Designing a minibinder against a plant mRNA-decapping enhancer

A protein surface that mixes hydrophobic and charged groups poses a chemical problem: a binder must cover the nonpolar side chains without stripping water from polar ones that it cannot pair with. The site considered here, on the enhancer of mRNA-decapping protein 4 C-terminal domain-containing protein of Carpinus fangiana, is largely helical and sets phenylalanine, valine, leucine and methionine among histidine, arginine and lysine.

Target sequence: MQDDLNTSQTSLPHTTQGSINVTATMVDPKFELLKLISQHKYEEAFTAAFRILDVSIVYWLCSQVDLHHILSIYPLPLSQVVLLHLLRHLTYGININMPHTFGWMISVANAIIPTDPLIAMHVQPIFNKVYAVLNQRQYLPTITDDDLSSIRSLIHVIMSKSM

Starting minibinder, 85 residues: NDDEESKERKKELIEQLENLLFKMEDAVERGNYREVYQYVLLFYILLDEFLDVSDDDDEEETERIVKYYRRALARVIRRADRRRQ

Predicted complex (target, then binder):
Amino acid sequence: MQDDLNTSQTSLPHTTQGSINVTATMVDPKFELLKLISQHKYEEAFTAAFRILDVSIVYWLCSQVDLHHILSIYPLPLSQVVLLHLLRHLTYGININMPHTFGWMISVANAIIPTDPLIAMHVQPIFNKVYAVLNQRQYLPTITDDDLSSIRSLIHVIMSKSM
Amino acid sequence: NDDEESKERKKELIEQLENLLFKMEDAVERGNYREVYQYVLLFYILLDEFLDVSDDDDEEETERIVKYYRRALARVIRRADRRRQ
């Protein structure tokens, strides 16, 4: 009997890649995610990445795909639930200045349908958090013009979709 | 006013967490594992919000509630993973 007691993680777990198993090369979570991506199983890949609950894994996965292209496909290969969850994850990257984060967030936010029945009750709390982080960031004295432009674009998308 | 809004939001979050567990169990019975995992992602979002709203509250009670829901979620995920095989 397998007893996996800890599948509900709201904290950011450590990656297993460098610290745990002498056999880690064959259980590397990045290897499994790359396999899913090669099969164009994007929903499955992001869902698996979120279950690890490691922000670094999600950012790495975004870097391994062309997110802008994926979000232009019809029908959309990422569910609204995955998109909303991804937006939440990327918001943490703003605070640690992860590269490309604003571009990914703009693409994801544009793809979110706030009235989708599955996510409608969850959108506004998340948009409020994103707005709070962006609002604080735009007033930093070290803000670049490119980041400020990206922040203003993202705020516009969020506000237009908030009603 | 803020304290009353926080208490009301926590109550709403608990109701939503319970509703998601019910929906997950139903989806497992129907064999719709894609739907199960979508509800799991929403469940994580709600747990995060519950922690945010409970930031200033009794840490021991908050941890007890979160632990209860994490255990409930783990049981559903384990069942879904087994049945999908």
């Amino acid at each position: 009997m397998q007893d996996d007691l800890n599948t509900s993680q709201t904290s950011l777990p450590h990656t297993t890649q460098g610290s745990i198993n002498v056999t880690a090369t064959m259980v590397d979570p990045k290897f499994e995610l790359l396999k899913l991506i090669s099969q164009h199983k994007y929903e499955e890949a992001f869902t698996a990445a979120f279950r690890i609950l490691d922000v670094s894994i999600v950012y790495w996965l975004c870097s391994q795909v062309d997110l802008h292209h994926i979000l232009s496909i019809y029908p959309l290969p990422l569910s609204q639930v995955v998109l909303l969850h991804l937006l939440r994850h990327l918001t943490y990257g703003i605070n640690i200045n992860m590269p490309h984060t604003f571009g990914w967030m703009i693409s994801v936010a544009n793809a979110i349908i706030p009235t989708d029945p599955l996510i409608a009750m969850h959108v506004q709390p998340i948009f409020n958090k994103v707005y709070a982080v962006l609002n604080q960031r735009q007033y930093l004295p070290t803000i670049t013009d490119d980041d400020l432009s990206s922040i203003r674009s993202l705020i516009h998308v969020i506000m237009s979709k908030s009603m | 006013n803020d304290d009353e809004e926080s208490k009301e939001r926590k109550k709403e979050l608990i109701e939503q967490l319970e509703n998601l567990l019910f929906k997950m169990e139903d989806a497992v019975e129907r064999g719709n594992y894609r739907e199960v995992y979508q509800y799991v992602l929403l469940f994580y979002i709600l747990l995060d919000e519950f922690l945010d709203v409970s930031d200033d509250d009794d840490e021991e009670e908050t941890e007890r509630i979160v632990k209860y829901y994490r255990r409930a979620l783990a049981r559903v995920i384990r069942r879904a993973d087994r049945r999908r095989q």

All structures and binding changes described here were predicted by computation, not observed in experiments. Each mutant was made from, and compared with, the current lead, meaning the best design up to that point. Substitutions always refer to the binder, whose second helix supplied most of the starting interface.

1. Under E49R, the interface was predicted to become neither stronger nor weaker. Binder Glu49 lay against target Pro125, and arginine kept that contact as the binder shifted. Proline has no charge to complement, which may explain why charge reversal mattered so little. The starting design remained the current lead.

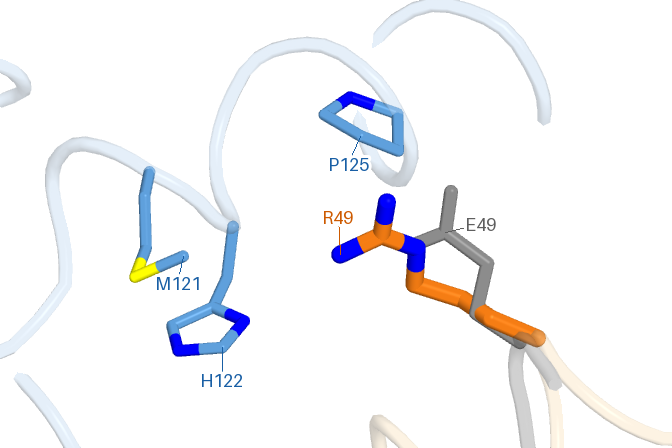
E49R, with the old side chain in gray, the new one in orange and target Met121, His122 and Pro125 in blue. Here and below, any dashes link polar atoms that lie close in one sampled model; the text follows the consensus of the predictions, so the two can differ.

2. The predicted effect of L41V on binding was positive. In helix 2, Leu41 sat against target Phe50, Val81, Val82 and His85. Valine kept these contacts, though not a backbone hydrogen bond to His85. The binder moved, bringing its Tyr44 onto target Phe50 and Arg51 and drawing its Ile45 away from target Ile126. The shorter hydrophobic side chain probably let the helix settle better on this largely nonpolar patch. L41V was carried forward.

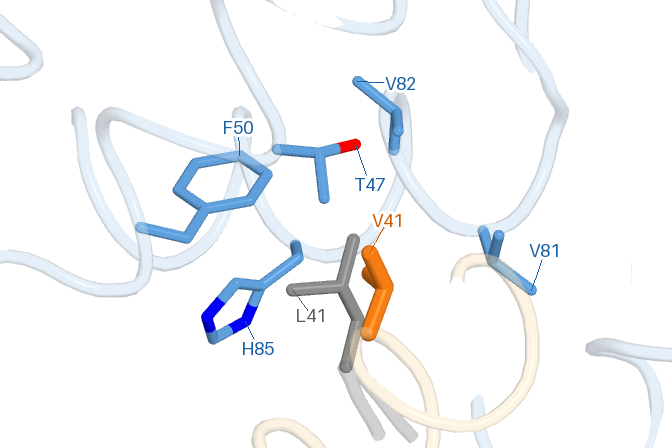
L41V beside target Thr47, Phe50, Val81, Val82 and His85.

3. Y68R was expected to be neutral for binding. Neither tyrosine nor arginine at this helix 3 position made lasting contact with the target, so the new charge had no evident partner there, although the binding pose shifted. The substitution was not kept.

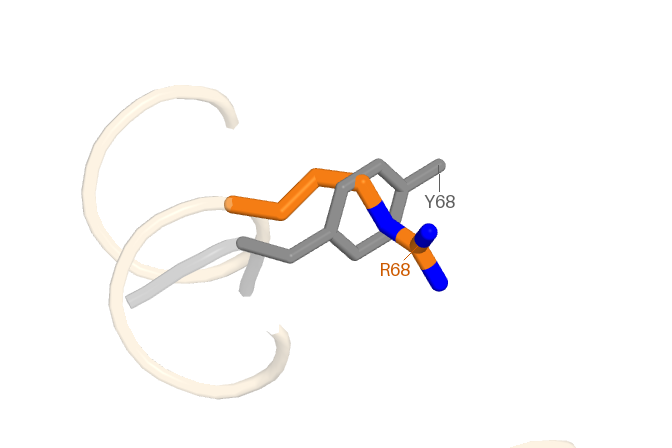
Y68R, with no target residue near enough to be drawn.

4. Under Y44Q, the modelled interface stayed about as strong. Tyr44, in helix 2, had touched target Phe50, Arg51 and His85. Glutamine kept Phe50 and His85 and hydrogen-bonded to the Phe50 backbone, while binder Ile77 took up contact with target Arg51. These gains may have offset the loss of the aromatic ring. The current lead was unchanged.

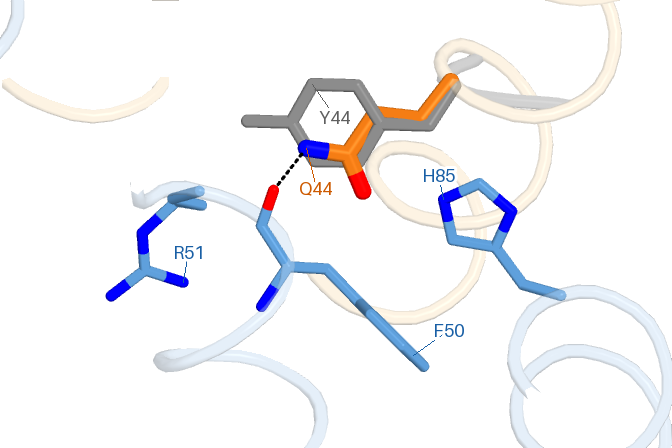
Y44Q beside target Phe50, Arg51 and His85.

5. The computed effect of L46F+E49P on binding was strongly negative. In helix 2, Leu46 had rested on target His122, and Glu49 had grazed target His122 and Pro125. The mutant could not be placed reliably on the target. Proline lacks the amide hydrogen that a helix needs, and phenylalanine adds bulk, so either could have been responsible. Both were discarded.

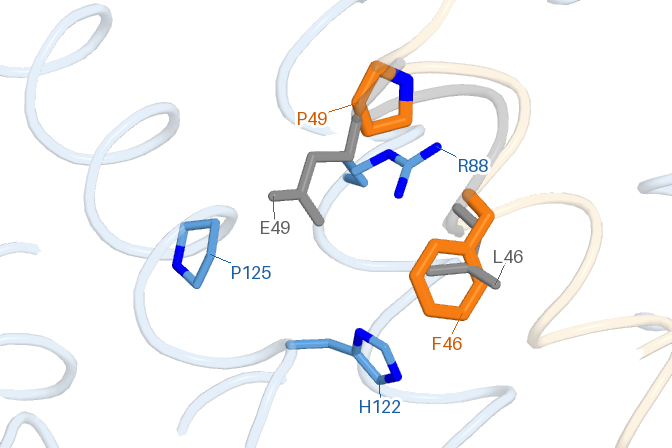
L46F+E49P beside target Arg88, His122 and Pro125.

6. Q16R+V41T was predicted to be highly detrimental to binding. In helix 1, Gln16 had brushed target His122, whereas arginine lay on target Met121. Thr41 kept the neighbors of valine, but the binder shifted, its Tyr37 meeting target Glu44 and Thr47 and its Ile45 leaving target Leu84. Threonine resembles valine in shape, yet burying its hydroxyl among nonpolar groups may have been costly. The arginine's share could not be separated, and neither was kept.

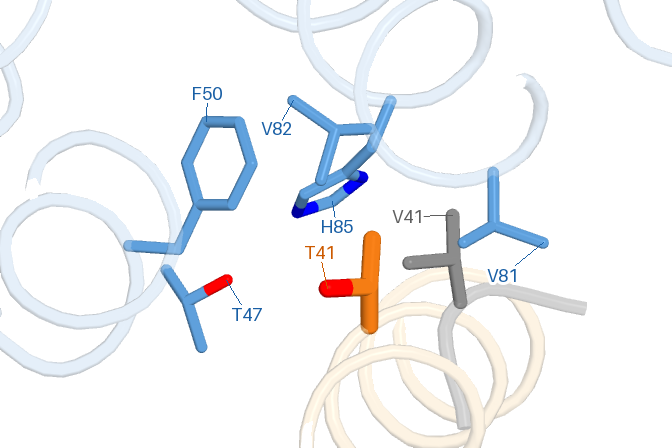
V41T beside target Thr47, Phe50, Val81, Val82 and His85.

7. Under I45S, the interface was predicted to become much weaker. Ile45, in helix 2, had nestled against target Leu84, His85 and His122, and with serine no dependable binding arrangement emerged. A small polar side chain presumably could not replace the hydrophobic bulk at the center of the interface. Isoleucine was retained.

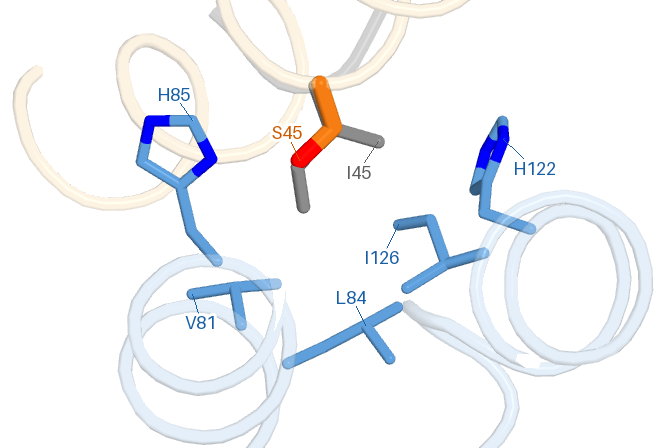
I45S laid onto the earlier design's pose, beside target Val81, Leu84, His85, His122 and Ile126.

8. The modelled effect of V41Y on binding was strongly negative. Valine had fitted among target Phe50, Val81, Val82 and His85, whereas tyrosine left the binder's position uncertain. Together with the preference for valine over leucine, this suggested a space too confined for a large ring. Valine stayed.

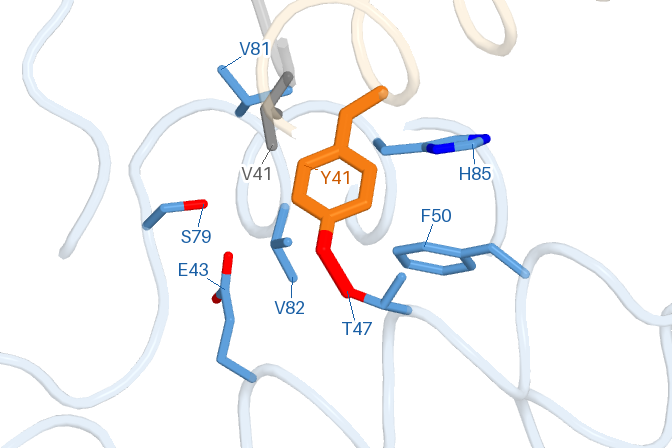
V41Y with target residues including Phe50, Val81, Val82 and His85.

9. V41A+L42F was expected to be very detrimental to binding. Next to binder Val41, Leu42 had bridged target Val81 and His122. The mutant yielded no well-defined complex. Alanine may have underfilled the space beside target Phe50, phenylalanine may have crowded its neighbors, or both. The pair was dropped.

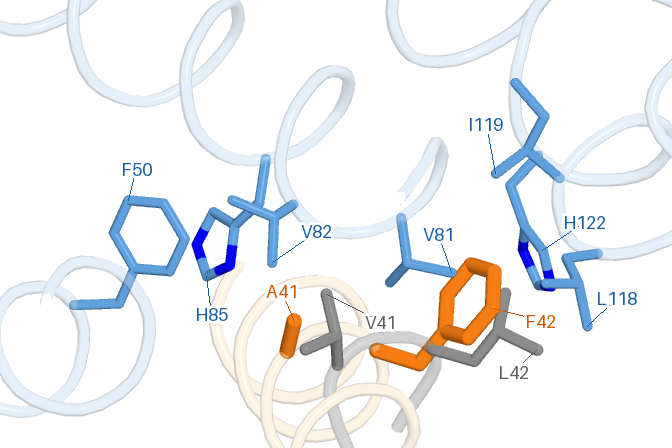
V41A+L42F with target residues including Phe50, Val81, His85 and His122.

10. Under Y44Q+L46A, the predicted interface became stronger. Gln44 again gave up the tyrosine's contact with target Arg51 and hydrogen-bonded to the backbone of target Phe50. Ala46 only skimmed target His122, where leucine had rested, and in the shifted pose binder Gln16 reached target Met121 and hydrogen-bonded to His122. Since Y44Q alone had been neutral, L46A appeared to make the difference, at least alongside Gln44, perhaps by making room for helix 1 to approach. Both were carried forward.

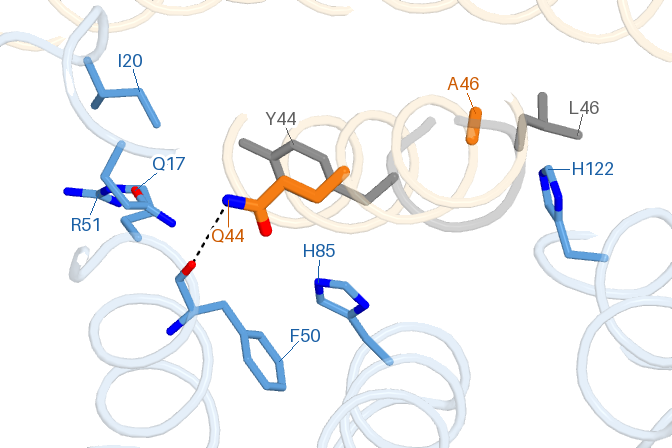
Y44Q+L46A with target residues including Phe50, Arg51, His85 and His122.

11. The predicted effect of Q16K+I77H on binding was strongly negative. Gln16 had touched target Met121 and hydrogen-bonded to target His122, while Ile77, in helix 3, had made glancing contact with target Arg51. Loss of the hydrogen bond was one possible cause, but the mutant's placement was too uncertain for contacts to explain the result. The current lead stood.

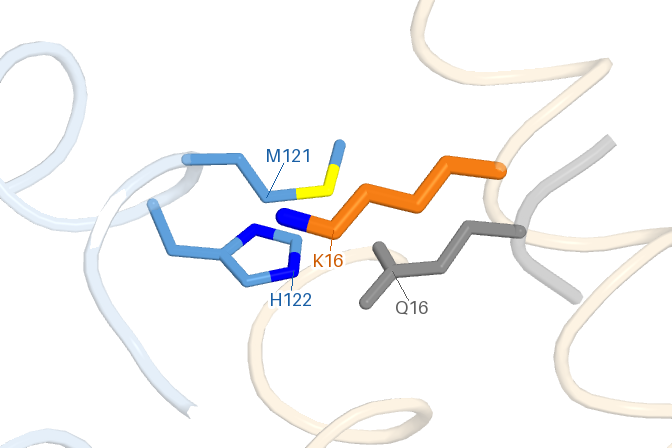
Q16K laid onto the earlier design's pose, beside target Met121 and His122.

12. Q16I+V40G was predicted to be beneficial for binding. Isoleucine lay against target Met121 and His122 without glutamine's hydrogen bond, offering a nonpolar surface that plausibly suited methionine. In helix 2, Val40 had only just reached target Arg51, and glycine made no persistent contact. As the pose shifted, binder Gln38, Leu42 and Asp48 lost contact with target Val81, Leu118 and Arg88, respectively. The contacts did not readily account for the gain or assign it to one substitution. Both entered the current lead.

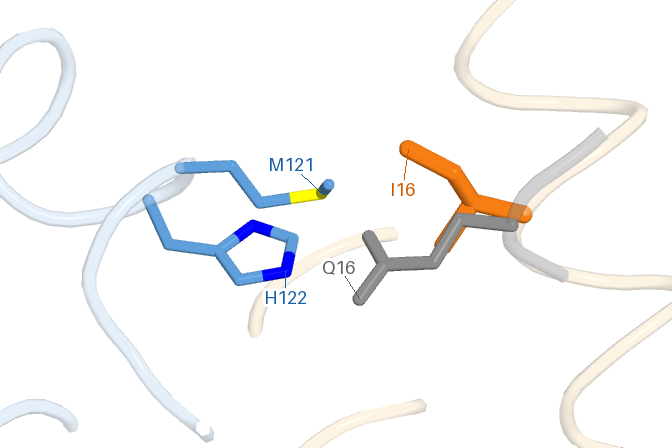
Q16I beside target Met121 and His122.

13. Under L42T+A46G, the computed interface became weaker. Thr42 scarcely reached target Val81 and His122, which leucine had covered, and Gly46 lost alanine's light contact with His122. Reduced hydrophobic contact was a likely cause, although glycine may also have loosened the helix. Neither was kept.

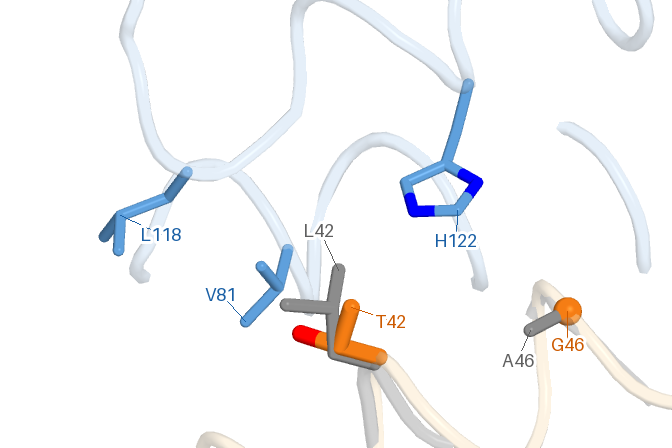
L42T+A46G beside target Val81, Leu118 and His122.

14. The modelled effect of I16K+I77H on binding was neutral. Lys16 kept target Met121 but not His122, and His77 added a hydrogen bond to the existing contact with target Arg51. Binder Arg9 and Glu12 also engaged target Met121. Binder Gln44 gained a hydrogen bond to target His85 but lost packing against Phe50, and binder Val41 parted from target Val82. The current lead was unchanged. This sequence differed from mutant 11 only in having Gly40, yet fared much better, suggesting that position 40 could influence the fit without steadily touching the target.

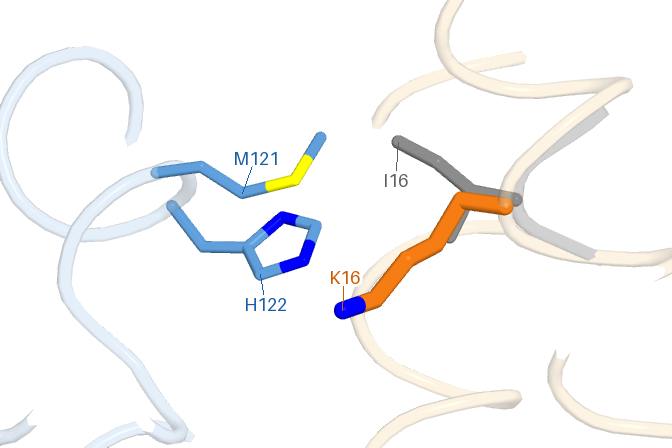
I16K beside target Met121 and His122.

15. L42W+A46L was expected to be severely detrimental to binding. Leu42 had lain against target Val81 and His122, with Ala46 at the edge of that histidine, and the mutant had no trustworthy bound structure. Enlarging two side chains one helical turn apart probably overfilled this region. Earlier leads had accommodated Leu46, which cast suspicion on tryptophan without isolating it. The pair was rejected.

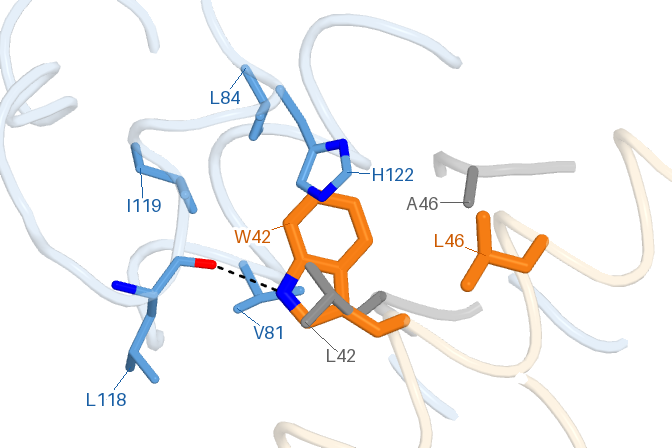
L42W+A46L with target residues including Val81, Leu84, Leu118 and His122.

16. Under Y37D+Y68R, the predicted strength of the interface was about the same. Tyr37, in helix 2, had lightly touched target Thr47 and Arg51. Aspartate met Thr47 more fully and formed a salt bridge with Arg51, while binder Val41 lost contact with Thr47. Binder Arg68 again found no steady partner. Surface salt bridges often do little more than repay the cost of displacing water, as may have happened here. Neither substitution was kept.

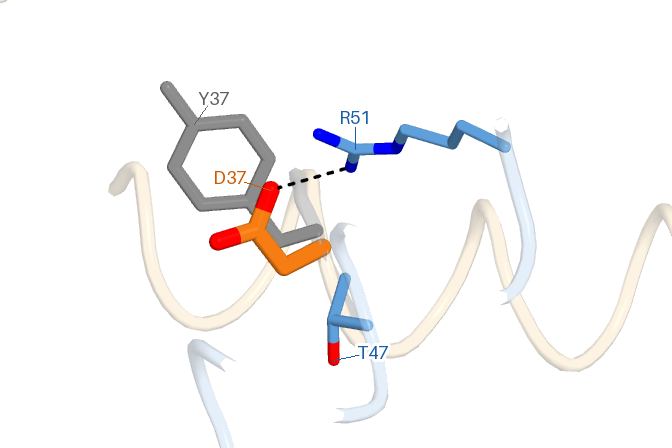
Y37D beside target Thr47 and Arg51.

The best design was mutant 12, carrying Q16I+V40G+L41V+Y44Q+L46A. It was predicted to bind far better than the starting design, and its interface was modelled with confidence.

Final sequence: NDDEESKERKKELIEILENLLFKMEDAVERGNYREVYQYGVLFQIALDEFLDVSDDDDEEETERIVKYYRRALARVIRRADRRRQ

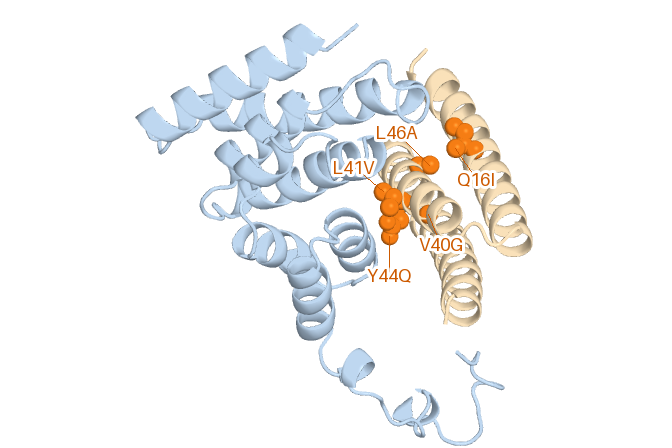
The final complex, with the target in pale blue, the binder in pale orange and the side chains that differ from the start as orange spheres.

The predictions favored an interface built on aliphatic side chains of closely matched size in binder helix 2: Val41 against target Thr47, Phe50, Val81, Val82 and His85, Leu42 across target Val81 and His122, and Ile45 against target Leu84, His85 and His122. Beside this core they favored a small alanine at binder position 46, accompanied by Gln44 bonded to the target backbone. They also favored Ile16, against target Met121 and His122, in combination with Gly40.

At the rim, binder Asp52 formed salt bridges with target Arg88 and Lys129, though its contribution was never tested, and binder Glu49 and Ile77 touched target Pro125 and Arg51, respectively. Charge changes at binder positions 37, 49 and 68 brought no predicted gain. The clearest things to avoid were a small polar residue at 45 and a large aromatic ring at 41. Paired substitutions also argued, less conclusively, against alanine or threonine at 41, threonine or aromatic rings at 42, phenylalanine or glycine at 46, and proline at 49.